Antibody Fv variants against a DUF4124 domain-containing protein

The Fv covered a mostly helical surface of a DUF4124 domain-containing protein from Gammaproteobacteria. Charged and polar side chains surrounded a phenylalanine there, and a short loop lay at one edge.

Target: MCIRDSPLPPSTPAPTIQQKPADPEQKAIDDKVKQQVAKEEAERKQFCEETRNNLAQLKNNPRVRVDEGKGELRRLGEEERQERIAKAEKAIQENCR

Starting design: VH: QVQLQESGPGLVKPSETLSLTCTVSGFSSDVTSKHWVRQAPGKGLEWLGVINELRITNYNTPFTSRLTISVDTSKNQFSLKLSSVTAADTAVYYCARRHLKLGEHWGQGTLVTVSS VL: EIVLTQSPDFQSVTPKEKVTITCRASQSVGDYLHWYQQKPDQSPKLLIKHASYLESGIPSRFSGSGSGTDFTLTINSLEAEDAATYYCQQSRSYPRTFGQGTKLEIK

Predicted starting complex, target first:
């Protein structure tokens, strides 16, 4: 994991923030961020499930057929198959950890 | 901001090929799925198909022999071709893009009429 | 193919009332169920993703619940601008499918 080197600004107000009760406006902002994060995690879960399924089909079936958009099935060449496997593995590594 | 716009002929003769292009403007990324949906006049939404970032396509069952979805990443475009059209293919056609982080965006739709 | 059946097909509703629309899937879709609103002559608009997550900019009177096969879209205190057709859509499997739609009208 990379080291975070973005320190907090030195302008952290000393007593003013410490003396105030929780800001309802700040709580509303915090709740929206939590909802957005949860929504993004749900979308990522679906993406990762679908990509892993596609990867499994590519790896487990060297004679896999695909529809390249003409309504006609064709068997992938081995080079094409390895290329799509590599792309799926990269997408998983970048988005599914 | 991401925007999608459908373009193509609004009138297509029976037995010919319906061809539409969706142009994506704003920020674009490879981690997307690109969908086509249509709606016949007075009817509900019908999902036609998708092409994902791996260039894997999935088509709705009635369209597997007639439908082609493709992408041109250099132009930020993806396209629909539907061959052998009949009056039953008259509909408003929508393109949509789902991005893992940027969310979902739809075009405004374009009416395609199949008529002699 | 997963069939989504909405109920009701049509509902005429007085403003300020609570509206409930249901979507039943022919087999489990987990939480891969989404709700769309479509007003006349407009493209569909995503309201709720993954059963219960409200999209940015959607009023809080909209909410969603459910998992598996039974899902509900709720509009608390209906507003006039909520007159539209509502669709559920599943993303669990291909082909993706929509429900047949529920048309809401204002009395």
């Amino acid at each position: 994991m990379c080291i975070r080197d973005s320190p907090l600004p030195p302008s952290t107000p000393a007593p003013t923030i410490q003396q105030k009760p929780a800001d309802p406006e700040q709580k509303a902002i915090d709740d929206k961020v939590k909802q957005q994060v949860a929504k993004e995690e749900a979308e990522r879960k679906q993406f990762c499930e679908e990509t892993r399924n596609n990867l499994a089909q590519l790896k487990n079936n060297p004679r896999v057929r695909v529809d390249e958009g003409k309504g006609e099935l064709r068997r992938l060449g081995e080079e094409e198959r390895q290329e799509r496997i590599a792309k799926a593995e990269k997408a998983i590594q970048e988005n599914c950890r | 901001q991401v925007q999608l716009q459908e373009s193509g002929p609004g009138l297509v003769k029976p037995s010919e090929t319906l061809s539409l292009t969706c142009t994506v403007s704003g920020f674009s990324s490879d981690v997307t799925s690109k969908h086509w949906v249509r709606q016949a006049p007075g009817k509900g939404l019908e999902w036609l198909g998708v092409i994902n970032e791996l260039r894997i396509t999935n088509y709705n069952t009635p369209f597997t022999s007639r439908l082609t979805i493709s992408v041109d990443t250099s132009k930020n475009q993806f396209s629909l071709k539907l061959s052998s059209v009949t009056a039953a293919d008259t509909a408003v056609y929508y393109c949509a893009r789902r991005h893992l982080k940027l969310g979902e965006h739809w075009g405004q739709g374009t009416l395609v009429t199949v008529s002699s | 193919e997963i069939v989504l059946t909405q109920s009701p097909d049509f509902q005429s509703v007085t403003p300020k009332e609570k509206v409930t629309i249901t979507c039943r899937a022919s087999q489990s879709v987990g939480d891969y169920l989404h709700w769309y609103q479509q007003k006349p002559d407009q493209s569909p608009k995503l309201l709720i993703k993954h059963a219960s997550y409200l999209e940015s900019g959607i009023p809080s009177r909209f909410s969603g619940s459910g998992s598996g096969t039974d899902f509900t879209l709720t509009i608390n205190s209906l507003e006039a601008e909520d007159a539209a057709t509502y669709y559920c859509q599943q993303s669990r499997s291909y082909p993706r499918t929509f429900g047949q739609g529920t048309k809401l009208e204002i009395k």

Every structure and binding effect described here was computed, not measured. Numbering runs sequentially along each chain. Each candidate was made from the template, the best design up to that point.

The first candidate was heavy I56→L/light S91→F. Heavy I56 had rested against target N54, and light S91 had hydrogen-bonded to target Q46. With this pair, predicted binding suffered. No reliable pose emerged, though phenylalanine may have been too bulky for the serine's polar site.

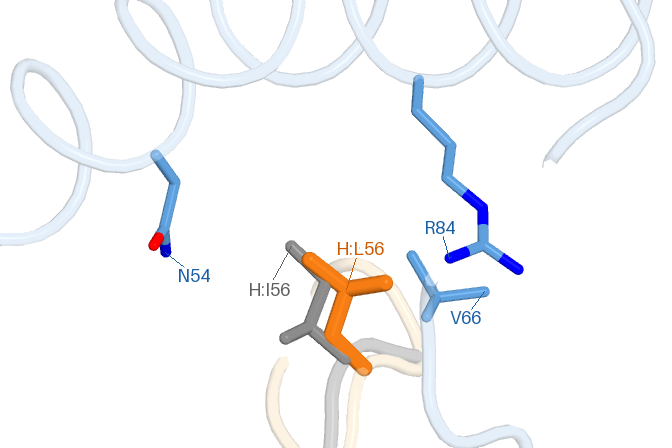
Heavy I56→L overlaid on the template pose near target N54, V66 and R84, with the old side chain gray, the new one orange and target residues blue. Only one of the repeated predictions is pictured each time, with dashes for its possible hydrogen bonds; only those that persist from model to model count as bonds in the text.

Heavy N52→Q/K101→E changed residues that had only grazed target N54 and N95, respectively. The mutations appeared to impair modelled binding severely. The Fv could not be placed with confidence, and such faint original contacts did not explain the loss.

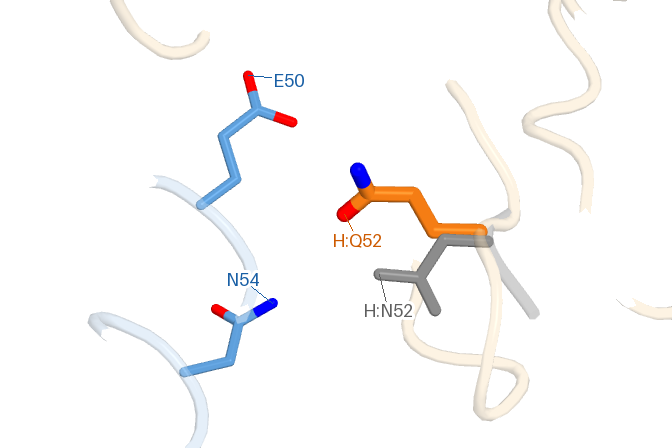
Heavy N52→Q overlaid on the template pose near target E50 and N54.

Heavy E53→L replaced a glutamate that lay against target F47 and made a backbone hydrogen bond to target K87. The mutant's predicted binding was greatly enhanced, and it became the template. Leucine kept both contacts, while heavy D30 gained packing with target K87 and heavy L54 with target N54. A nonpolar side chain probably suited the aromatic ring better than a carboxylate, which is costly to remove from water.

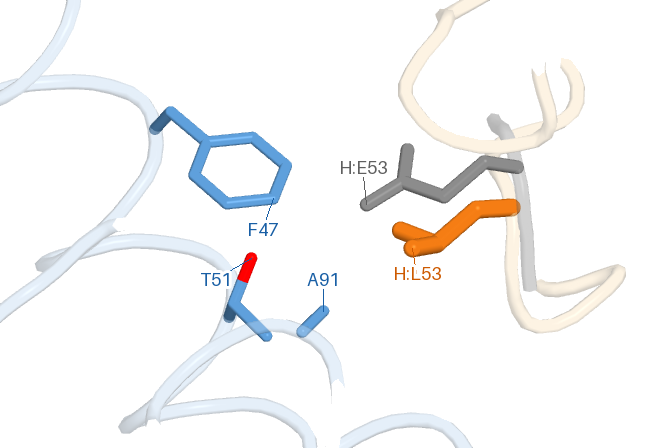
Heavy E53→L with target F47, T51 and A91.

Light H50→E altered a histidine that touched target A42 and Q46 and hydrogen-bonded to target E43. The computed verdict was strongly destabilizing for binding. The pose was uncertain, but repulsion from target E43 was a plausible cause.

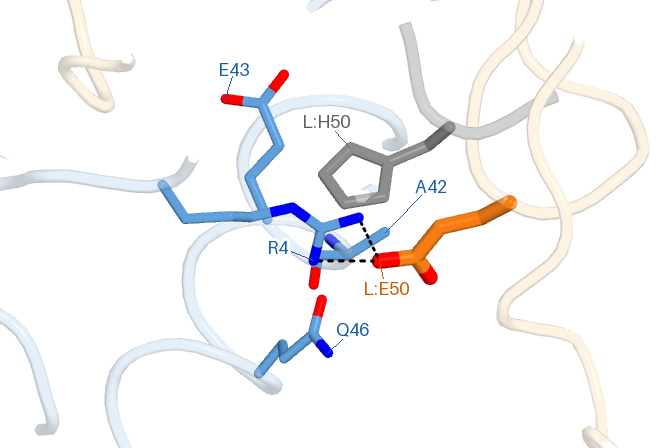
Light H50→E with target R4, A42, E43 and Q46.

In light S93→V/R96→L, the serine had lacked a steady partner and the arginine had formed a salt bridge with target E50. Here predicted binding suffered badly. No dependable pose remained, and losing the charge pair was the likelier reason.

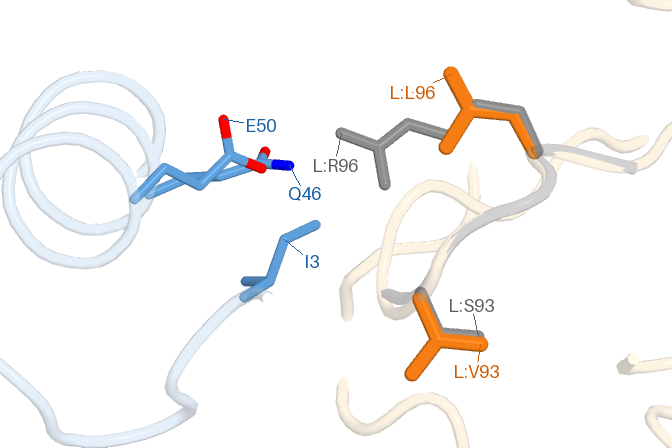
Light S93→V/R96→L overlaid on the template pose near target I3, Q46 and E50.

Heavy L53→I/light Y32→L changed the leucine on target F47 and a tyrosine that touched target Q46 and hydrogen-bonded to target E49. The pair appeared to weaken computed binding sharply. The complex was unresolved. Loss of the tyrosine hydroxyl, the different branching of isoleucine, or both could have been responsible.

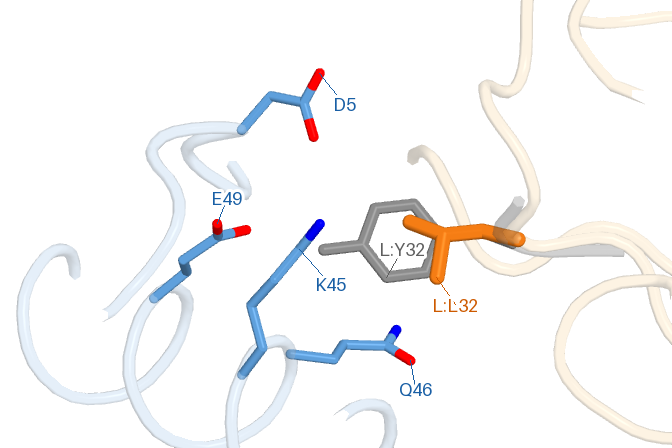
Light Y32→L overlaid on the template pose near target K45, Q46 and E49.

Light R92→Y/R96→N removed two arginines, the first without a steady contact in this template and the second paired with target E50. The mutant's predicted binding was greatly diminished. It gave no trustworthy pose, and suspicion again fell on the missing salt bridge.

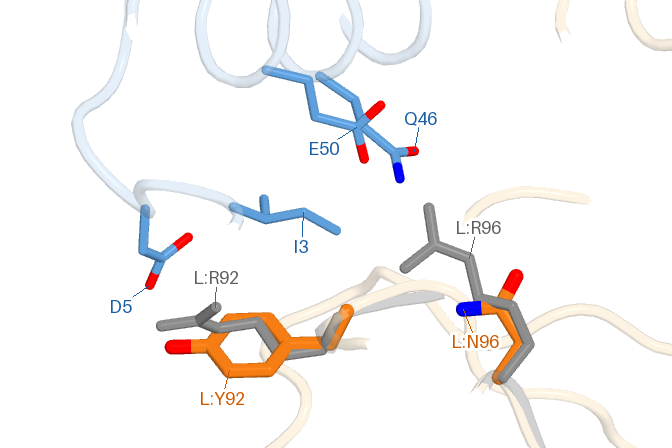
Light R92→Y/R96→N overlaid on the template pose near target Q46 and E50.

In heavy I56→L/R98→H, the isoleucine had touched target N54, and the arginine had made a salt bridge to target E43 and a hydrogen bond to target Q46. The computed verdict was stabilizing for binding, and both mutations entered the template. Leucine stayed on target N54, while histidine had no regular partner. These contacts did not explain the gain, and neither mutation was tested alone. The result did make light S91→F the likelier liability in the first candidate.

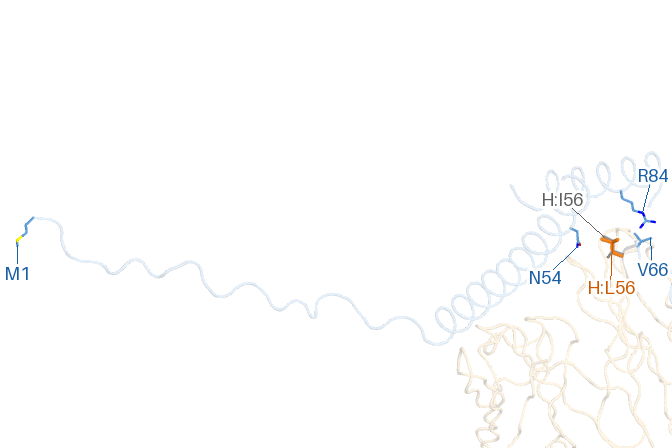
Heavy I56→L with target N54, V66 and R84.

Next came heavy D30→G/heavy T57→I/light R96→Y. The aspartate and arginine had formed salt bridges with target K87 and E50, respectively, and the threonine had brushed target D67. With these mutations, predicted binding fell steeply. Isoleucine packed against target D67 and E68, but glycine made no lasting contact and tyrosine offered target E50 only a hydrogen bond. Among other shifts, heavy V31 left target F47 and heavy T32 met it. The new contacts probably could not repay the lost charge pairs.

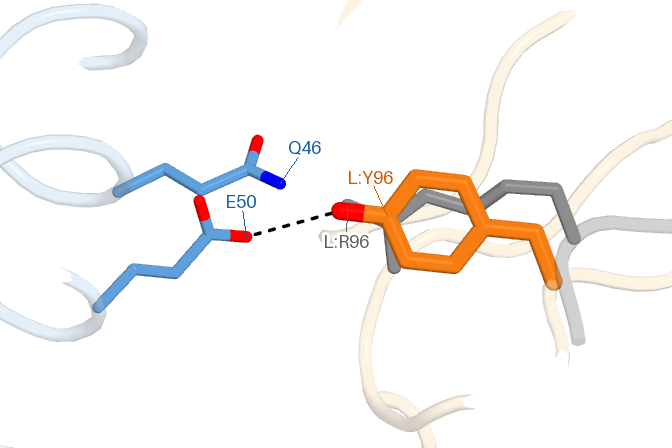
Light R96→Y with target Q46 and E50.

Light K49→I changed a framework lysine that lay against target K39 and E43, forming a salt bridge with the latter. It appeared to have little effect on predicted binding and was not kept. Isoleucine retained the packing, suggesting that this salt bridge was dispensable.

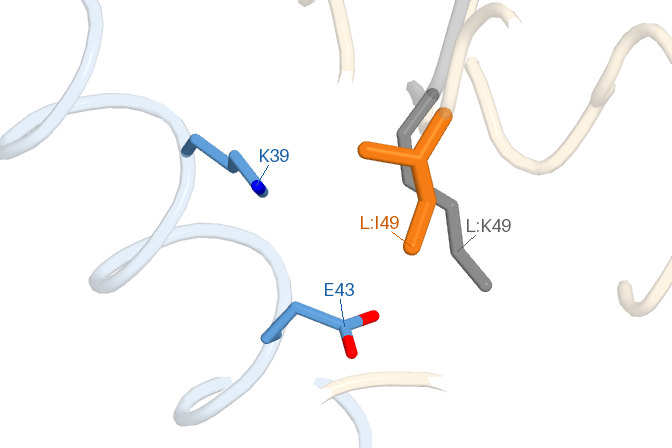
Light K49→I with target K39 and E43.

Heavy L53→V shortened the side chain resting on target F47. The mutant's modelled binding was diminished. Valine made a backbone hydrogen bond to target K87 but lost the ring contact, probably for lack of reach. Heavy D30 also lost its salt bridge, and heavy N52 its hydrogen bond to target N54.

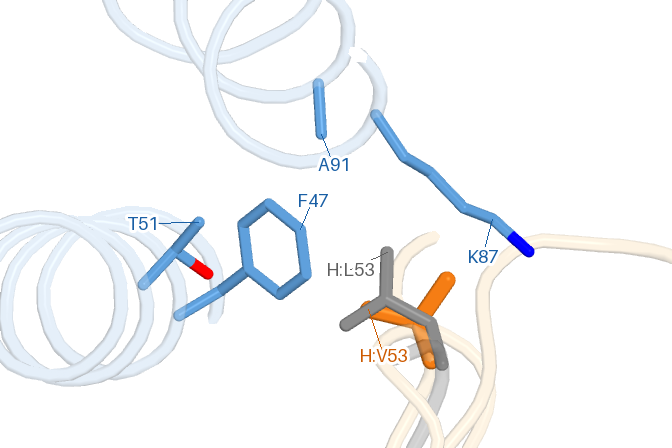
Heavy L53→V with target F47, T51, K87 and A91.

In heavy L53→F/light L54→Y/light S56→N, the heavy leucine had contacted target F47, while the light residues had skimmed target K39 and, for light L54, target Q35. The computed verdict was stabilizing for binding, and all three were carried forward. Phenylalanine packed against target F47, T51, K87 and A91. Tyrosine gained packing and a backbone hydrogen bond at target Q35, and asparagine had no steady partner. Fuller coverage by phenylalanine was a plausible cause, although it was not isolated.

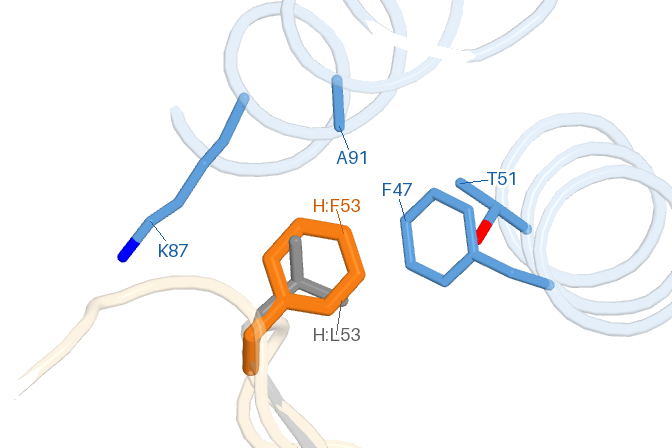
Heavy L53→F with target F47, T51, K87 and A91.

Heavy L100→F/light Y54→L changed a leucine lying against target E43, R44, F47 and N95, along with the tyrosine on target Q35. For this pair, predicted binding was essentially unaffected, and the template stood. Phenylalanine met the same partners, suggesting that extra bulk added little, while the light leucine only brushed target Q35.

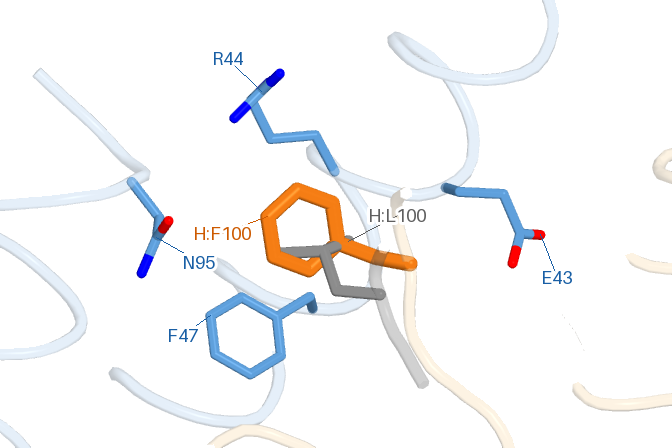
Heavy L100→F with target E43, R44, F47 and N95.

Light Y54→L alone removed the tyrosine on target Q35. It appeared to leave computed binding about the same and was not adopted. Leucine merely grazed target K39, so the tyrosine's contacts had probably contributed little to the earlier gain.

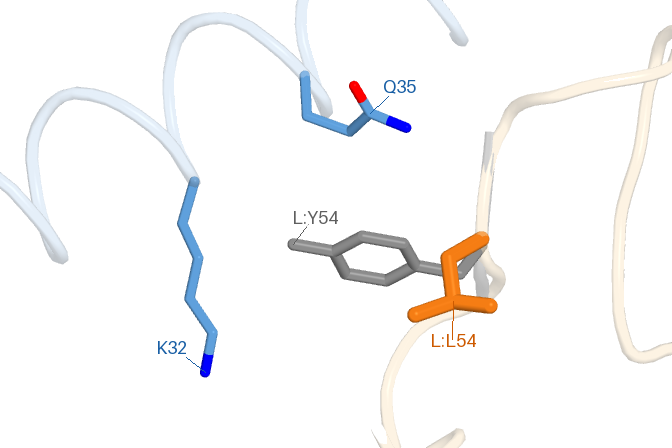
Light Y54→L with target K32 and Q35.

Heavy V31→I/heavy K34→Y/light Y54→L combined that reversion with changes to a valine on target F47 and a lysine without a steady contact. The mutant's predicted binding was preserved, leaving the template in place. Isoleucine still touched the ring and the other two made no lasting contact, so either aliphatic residue seemed adequate at heavy 31.

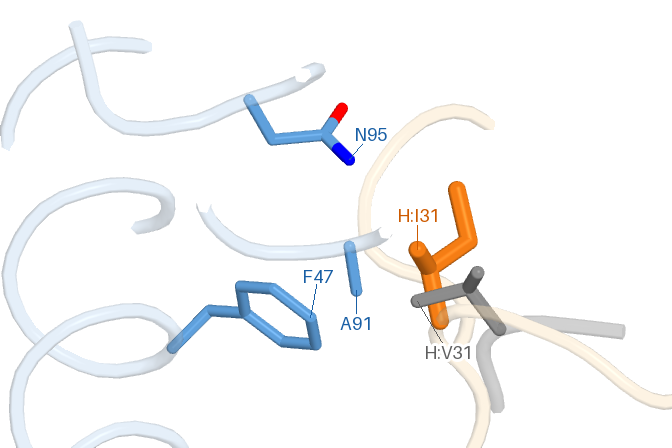
Heavy V31→I with target F47, A91 and N95.

Heavy N52→T replaced an asparagine hydrogen-bonded to target N54. The computed verdict was destabilizing for binding. Threonine scarcely reached that partner. Since glutamine had also appeared in a poorer candidate, the site may have favored asparagine's particular length and shape.

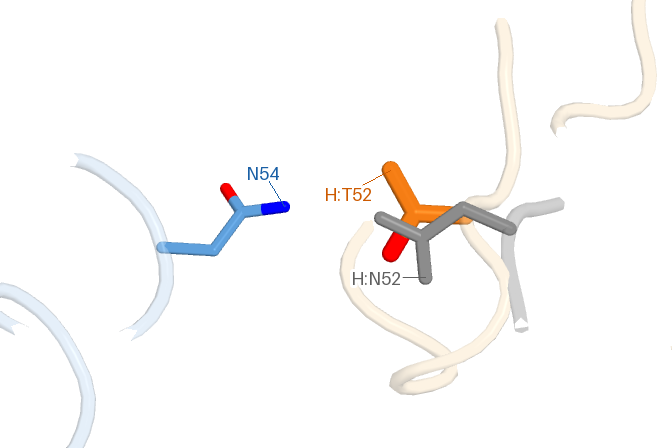
Heavy N52→T with target N54.

In heavy H98→N/light Y54→N/light E55→Q, the histidine had grazed target E43, the tyrosine had held target Q35, and the glutamate had paired with target K39 while lying near target E43. With these changes, predicted binding hardly moved, and none was kept. The new residues made faint contacts at most. At light 55, the lost attraction and the relieved repulsion may have cancelled.

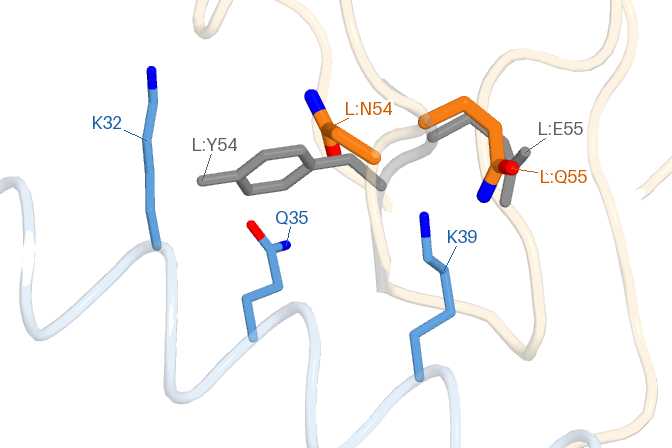
Light Y54→N/E55→Q with target K32, Q35 and K39.

Light Y54→K put a charge in place of the tyrosine on target Q35. It appeared to make no real difference to modelled binding, and the template was retained. Lysine only skimmed target K39, consistent with a tolerant position at the rim.

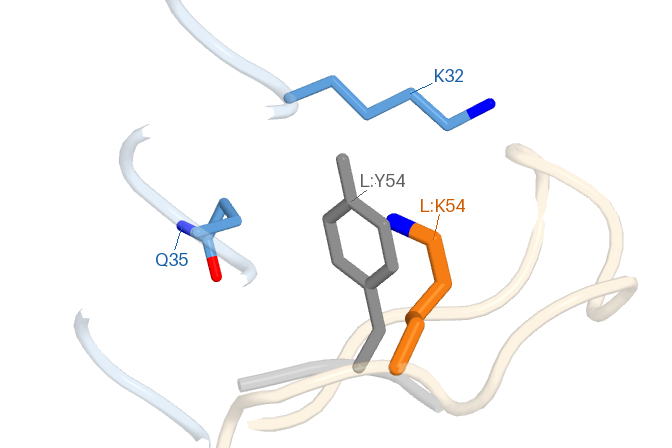
Light Y54→K with target K32 and Q35.

The best design overall carried heavy E53→F/I56→L/R98→H and light L54→Y/S56→N. It had a confidently modelled interface and was predicted to bind far better than the start.

Final design: VH: QVQLQESGPGLVKPSETLSLTCTVSGFSSDVTSKHWVRQAPGKGLEWLGVINFLRLTNYNTPFTSRLTISVDTSKNQFSLKLSSVTAADTAVYYCARHHLKLGEHWGQGTLVTVSS VL: EIVLTQSPDFQSVTPKEKVTITCRASQSVGDYLHWYQQKPDQSPKLLIKHASYYENGIPSRFSGSGSGTDFTLTINSLEAEDAATYYCQQSRSYPRTFGQGTKLEIK

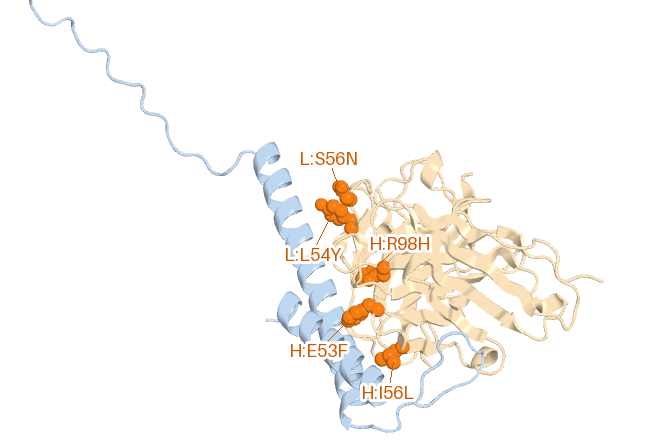
The final complex, with the target pale blue, the binder pale orange and side chains that differ from the start shown as orange spheres.

The predictions favored nonpolar cover around target F47, with leucine or phenylalanine at heavy 53 and heavy 100, and valine or isoleucine at heavy 31. Beside that patch, heavy N52 hydrogen-bonded to target N54, with heavy L54 and L56 packed against the same residue. The preferred light chain offered polar partners: light R96 for target E50, light Y32 for target E49 and light S91 for target Q46, although these were changed only alongside other mutations. Light 49 and 54 were forgiving.

The predictions argued against glutamate or a short valine at heavy 53, threonine at heavy 52 and an acid at light 50 beside target E43. They also strongly disfavored every candidate that gave up the positive charge of light R96.